Side-chain swaps in a minibinder against a GCN5-related N-acetyltransferase

The target is a GCN5-related N-acetyltransferase from Alphaproteobacteria.

Target sequence: MTDKASRVDRYLTLTRQTLPDSARSRDWPVVNDHCFQRIILDHISGGVWYDHINRPAYKNMTDAQLAQAIKLAEDILHGRAYLHAMNRQSLKWRGKLRQ

Starting binder: DDDDDDDESEEYRRRRARRDFRIALEIARRLRREGGSLSPRRKRRLAEQALNNVDDLLDDFERLAKSSPISARTRRLVAAAAALAAIIEALAAR

The predicted pose of the binder on its target:
């Protein structure tokens, strides 16, 4: 409980600042903070995250979900995750995948 | 910085949508200005970035519309975003 506020801050820093800043020098399919949030939250939910997590997500993720979101953001940042494939899967769940 | 995707007010969602629209518009302008010097792969990536912003904008308003009527002002932004998506696709196909 006492550590949750710092992990929420870590998650928000990663998705709102670090990942978008890194996108400026990367060949990534998304560049905007809430696109990263969509991709991450959908993946930890296994579907459209709005169906699984009450809004706002950063207040309503369980500790386990928040840990997963942080790890996934870090994996994206460090090239351990395939962001292009993750984005396509998120869009597929939403019926928005383009050719 | 009010980029919280969880704010439910129409005003907040409209402000966020304007930011998404501006990012997509900047990319479209770059495709128009520099498209001849970009590889087809780079053009597709830029178009994908812009279209993902437009898709997130449209998803936000689909969710909002489920709970309340959306204003004429918001409808105009949605229409402009759809038109911009078509322009981006055309620019990337050149």
């Amino acid at each position: 409980m006492t550590d949750k506020a710092s992990r929420v801050d870590r998650y928000l820093t990663l998705t709102r600042q670090t990942l978008p800043d890194s996108a400026r020098s990367r060949d990534w399919p998304v560049v905007n903070d809430h696109c990263f949030q969509r991709i991450i939250l959908d993946h930890i939910s296994g579907g459209v995250w709005y169906d699984h997590i009450n809004r706002p997500a950063y207040k309503n993720m369980t500790d386990a979900q928040l840990a997963q979101a942080i790890k996934l953001a870090e994996d994206i940042l460090h090239g351990r995750a395939y962001l292009h494939a993750m984005n396509r899967q998120s869009l597929k769940w939403r019926g928005k995948l383009r050719q | 910085d009010d980029d919280d995707d969880d704010d439910e007010s129409e005003e907040y969602r409209r402000r966020r949508a304007r930011r998404d629209f501006r990012i997509a518009l900047e990319i479209a302008r770059r495709l128009r200005r520099e498209g001849g010097s970009l590889s087809p792969r780079r053009k597709r990536r830029l178009a994908e970035q812009a279209l993902n912003n437009v898709d997130d904008l449209l998803d936000d308003f689909e969710r909002l519309a489920k709970s309340s009527p959306i204003s004429a002002r918001t409808r105009r932004l949605v229409a402009a975003a759809a038109a911009l998506a078509a322009i981006i696709e055309a620019l990337a196909a050149r």

All structures and binding effects here are computed, and only experiments could confirm them.

Step 1. The starting binder, the first running best, receives D5E and E62K. Its loop residue D5 grazes target W49, and E62 in helix 2 forms a salt bridge with target K96. Adding these swaps should make predicted binding weaker. The variant cannot be placed reliably on the target, possibly because a lysine facing K96 turns attraction into repulsion.

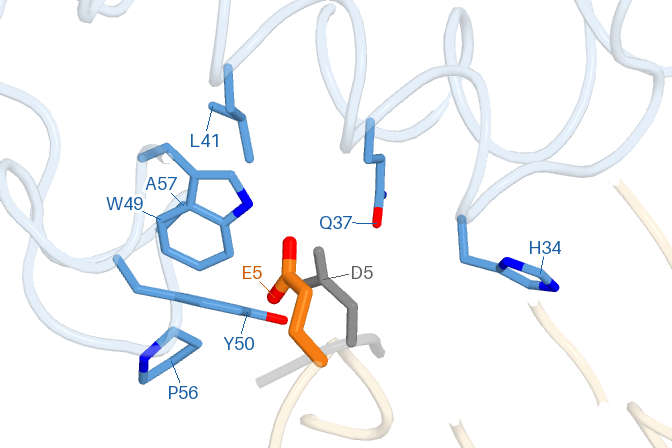
Binder swap D5E, with the old side chain gray, the new one orange, and target residues including W49, Y50 and P56 blue. Here and below, any dashes link polar atoms that lie close in one sampled model; the text counts only contacts that most of the models share.

Step 2. E48M and D55Y alter binder helix 2, where E48 rests against target P29 and D55 pairs with target R98. Introduce both and the expected result is a decline in binding. No dependable arrangement emerges. Tyrosine cannot replace the charge that complements R98, which may contribute.

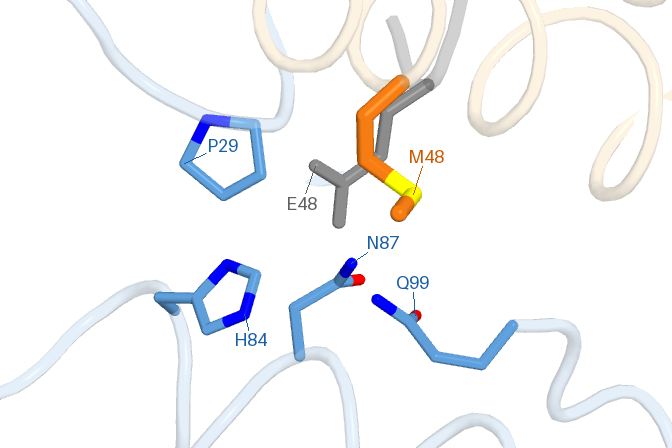
Binder swap E48M beside target P29, H84 and N87.

Step 3. D20S accompanies D55Y. Binder D20, in helix 1, hydrogen-bonds to target N32 and H34, while binder D55 bridges to target R98. This variant is predicted to bind more weakly than the running best. Its placement is uncertain, though a second setback involving D55Y suggests that the acid there is useful.

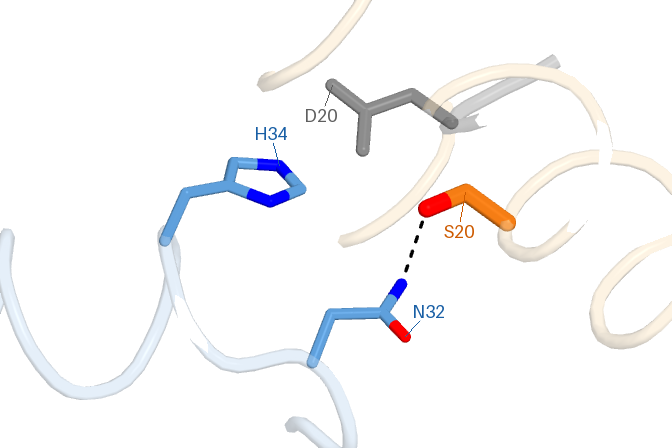
Binder swap D20S with target N32 and H34.

Step 4. R19H and D20N change neighbors in binder helix 1. R19 forms a salt bridge with target D33, and D20 hydrogen-bonds to target N32 and H34. Making both swaps is expected to loosen binding. The modelled complex is too doubtful to show which change disturbs this polar patch.

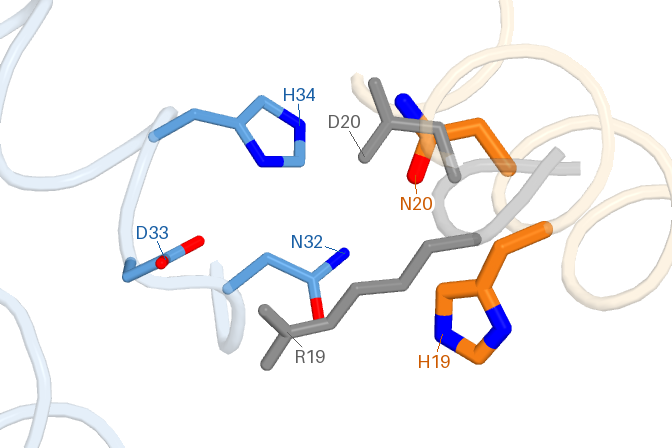
Binder swaps R19H and D20N near target N32, D33 and H34.

Step 5. R45K and L51Y fall in binder helix 2, where R45 pairs with target D27 and L51 lies against target R98. Introduce them and predicted binding declines. No trustworthy structure results. Lysine keeps the charge, so arginine's shape or tyrosine's bulk may matter.

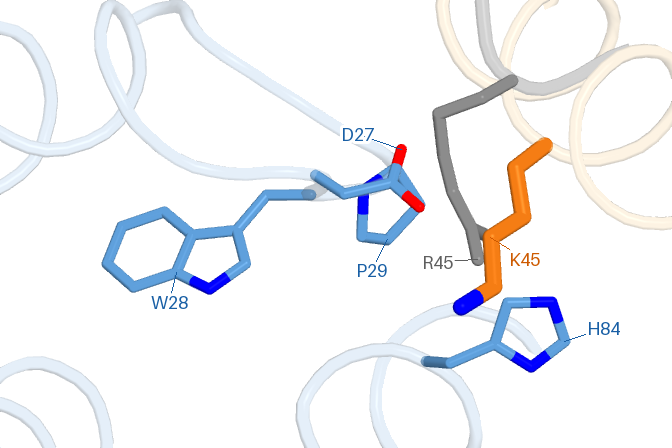
Binder swap R45K with target D27, W28, P29 and H84.

Step 6. R16K and R45P replace two binder arginines: R16 in helix 1 leans on target H34, and R45 bridges to target D27. The variant is predicted to show weaker binding than the running best. Its contacts are unresolved, but proline removes a charge and could distort helix 2.

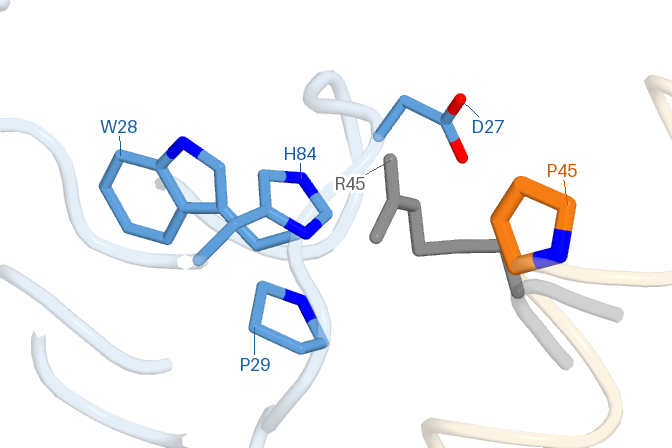
Binder swap R45P with target D27, W28, P29 and H84.

Step 7. D55R comes with R63A. Binder D55 pairs with target R98, while binder R63 rests on target Y50 near the like-charged target R55. These swaps are expected to weaken binding. No clear binding mode appears, perhaps because the new arginine repels R98.

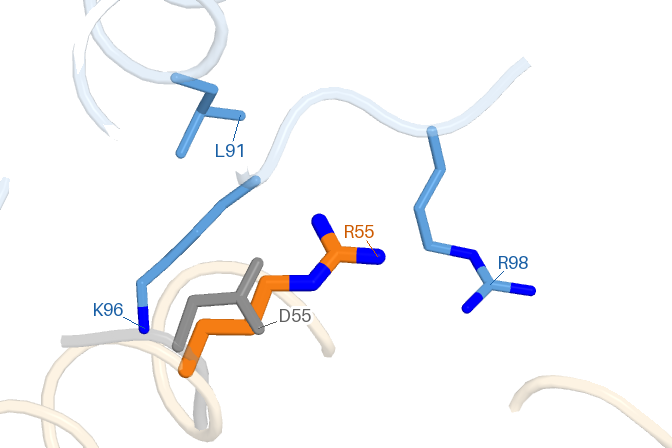
Binder swap D55R near target L91, K96 and R98.

Step 8. L51I is paired with A72P. Binder L51 lies against target R98, and A72 in binder helix 3 has no lasting target contact. Introduce the pair and predicted binding improves, making this the running best. I51 still meets R98, P72 remains without a stable partner, and binder D56 gains contact with target C35. A subtle change in helix packing is plausible, but neither swap can be credited alone.

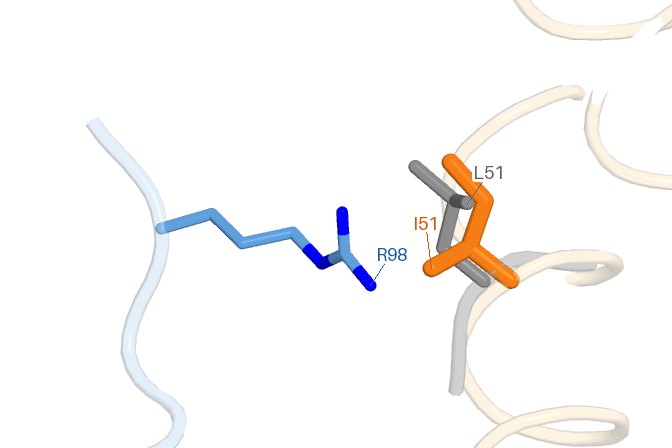
Binder swap L51I beside target R98.

Step 9. E48Y and L57Y put tyrosines in binder helix 2, where E48 contacts target P29 and L57 brushes target H34. This variant is predicted to bind far more weakly than the running best. It finds no convincing fit, and the large rings may crowd the interface or the binder's own fold.

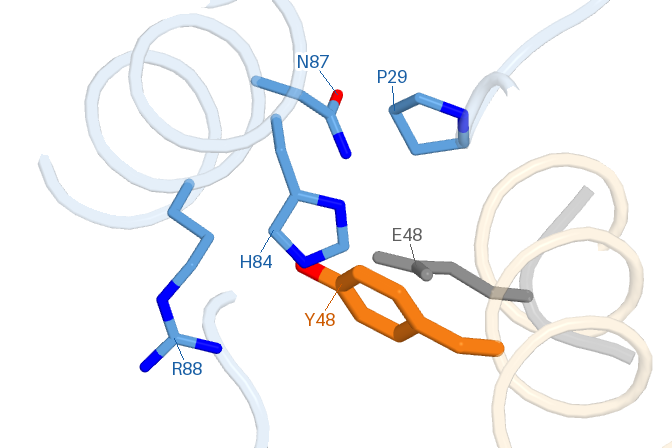
Binder swap E48Y with target P29, H84, N87 and R88.

Step 10. R19K accompanies N53M. Binder R19 hydrogen-bonds to target N32 and pairs with target D33, while N53 in binder helix 2 skims target V31, N32, H34 and C35. Adding both is expected to make binding far tighter, and they join the running best. M53 settles against V31 and N32, K19 only grazes D33, and binder D20 now lies near that same acid. Methionine's flexible, nonpolar chain probably fills the site better, although its effect is not isolated.

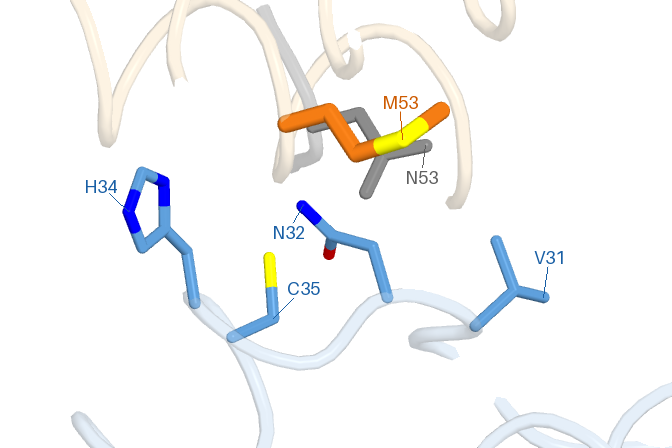
Binder swap N53M among target V31, N32, H34 and C35.

Step 11. D20S comes with L57I. Binder D20 hydrogen-bonds to target N32 near the acidic target D33, and binder L57 now has no regular partner on the target. Introduce these swaps and a decline in binding is expected. S20 keeps the hydrogen bond and I57 adds no contact, but the binder shifts, losing the packing of its R45 against target D27 and its D56 against target R38. Those losses may explain the decline.

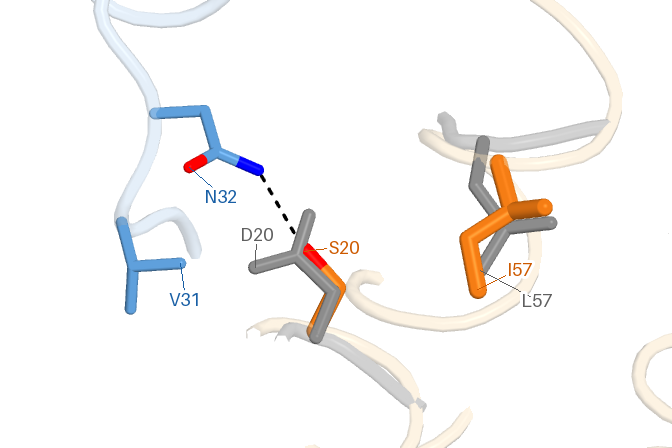
Binder swaps D20S and L57I near target V31 and N32, with the old binder overlaid on the new pose.

Step 12. R16H is paired with D60V. Binder R16 bridges to target D33 and hydrogen-bonds to target H34 and Q37, though it sits near the target's own R16. Binder D60, in helix 2, hydrogen-bonds to target Y50 and pairs with target R55. The variant is predicted to show much weaker binding than the running best. No reliable complex is obtained, plausibly because two polar networks lose their charged member at once.

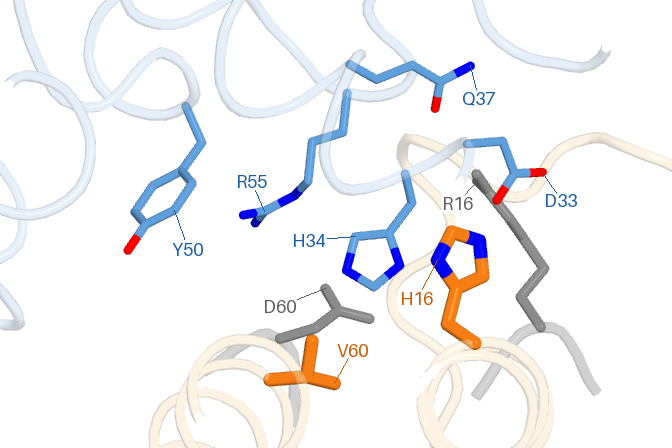
Binder swaps R16H and D60V with target D33, H34, Q37, Y50 and R55.

Step 13. R45M and N52K alter binder helix 2. R45 pairs with target D27, while N52 hydrogen-bonds to the backbone of target P29 and touches target V30. Together the swaps are expected to make binding far weaker. The geometry is unresolved, but methionine cannot form the salt bridge, and lysine is probably too long to reproduce the backbone bond.

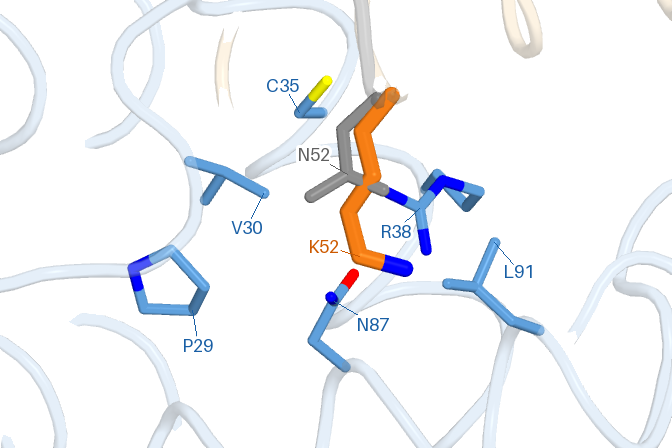
Binder swap N52K near target P29, V30 and R38, with the variant overlaid on the earlier design's pose.

Step 14. A17H accompanies M53E. Binder A17, in helix 1, has no persistent target contact, whereas binder M53 lies against target V31 and N32. Introduce both and computed binding falls steeply. H17 gains no partner, and E53 hydrogen-bonds to N32 but leaves V31. Binder K19 gains bonds to target N32 and D33, while binder D56 loses its packing against target R38. The added polar bonds apparently cannot repay the lost packing.

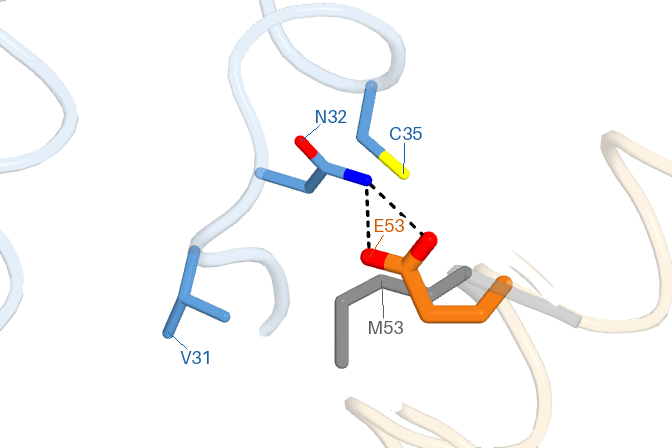
Binder swap M53E with target V31, N32 and C35.

Step 15. D20S is combined with R63P. Binder D20 bonds to target N32, and binder R63 rests on target Y50 near the positive target R94. This variant is predicted to bind far more weakly than the running best. S20 retains its bond and binder D56 picks up target H34, but P63 leaves Y50 and merely brushes target R55. Proline may both remove useful packing and disrupt helix 2.

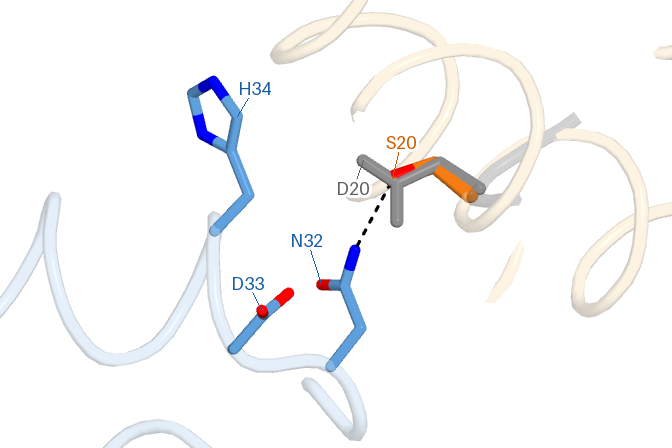
Binder swap D20S beside target N32, D33 and H34.

Step 16. D5S comes with I51L. Binder D5 has no consistent target contact here, and binder I51 lies against target R98. Adding these swaps is expected to weaken binding greatly. S5 grazes target R16 and L51 still meets R98, so the contacts do not explain the drop. Together with step 8, it hints at a preference for isoleucine, though both comparisons include a second swap.

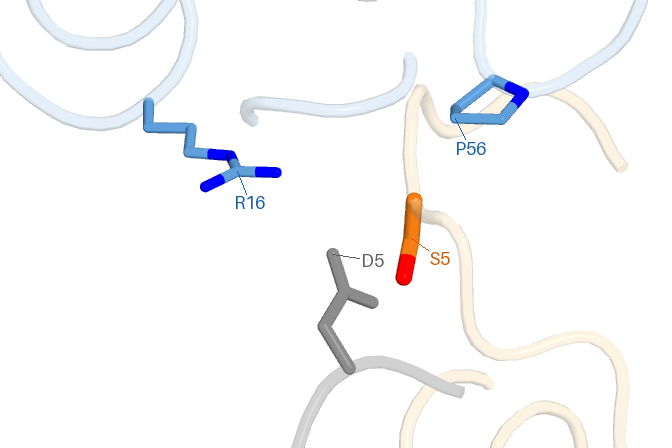
Binder swap D5S near target R16 and P56, with the old binder overlaid on the new pose.

Step 17. D7E is paired with L25Q. Binder loop residue D7 rests on target P56, and L25 in binder helix 1 makes no sustained target contact. Introduce them and the prediction is improved binding, so both are kept. E7 forms a salt bridge with target R16, perhaps through glutamate's longer reach, and binder K19 gains one with target D33. These may outweigh the lost contacts of binder M53 with target V31 and binder E89 with target R98, though the two swaps are not tested separately.

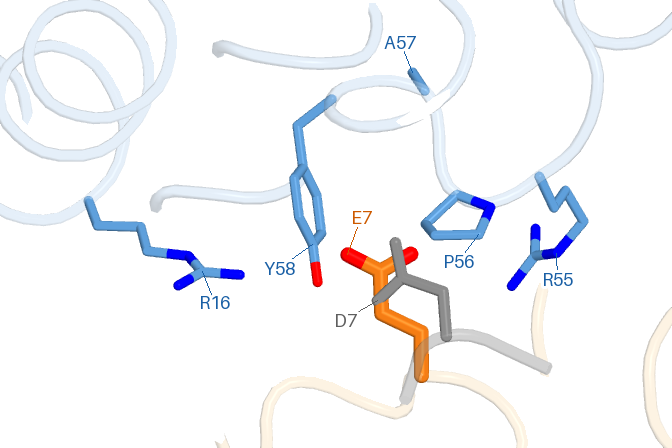
Binder swap D7E with target R16, R55, P56 and Y58.

The best design overall carries D7E, R19K, L25Q, L51I, N53M and A72P. Its interface is modelled with confidence, and it is predicted to bind far better than the starting binder.

Final binder: DDDDDDEESEEYRRRRARKDFRIAQEIARRLRREGGSLSPRRKRRLAEQAINMVDDLLDDFERLAKSSPISPRTRRLVAAAAALAAIIEALAAR

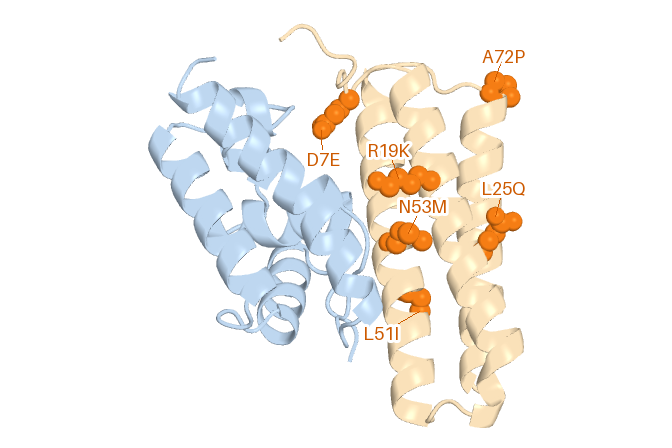
The final complex, with the target pale blue, the binder pale orange and side chains that differ from the start as orange spheres.

The predictions favor a binder whose helix 2 carries most of the interface and matches the target's charges. Acids at binder positions 55, 56, 59 and 60 meet target R98, R38, K96 and R55, respectively, while arginines at 41 and 45 meet target D27. Between these groups, the amides of binder Q49 and N52 bond to the backbone of target W28 and P29. Binder E48 and R63 add packing against target P29 and Y50. The better designs have methionine at 53 and isoleucine at 51, although every swap is assessed with a partner.

Elsewhere, the favored binder sets its Y12 and R16 against target H34, a positive side chain at 19 by target D33, and a hydrogen-bonding one at 20 by target N32. Its acidic N-terminal loop complements target R16 and R55. The predictions argue against removing or reversing paired charges, placing proline at 45 or 63 within helix 2, introducing tyrosine at 48, 51, 55 or 57, and putting lysine at 52 or glutamate at 53.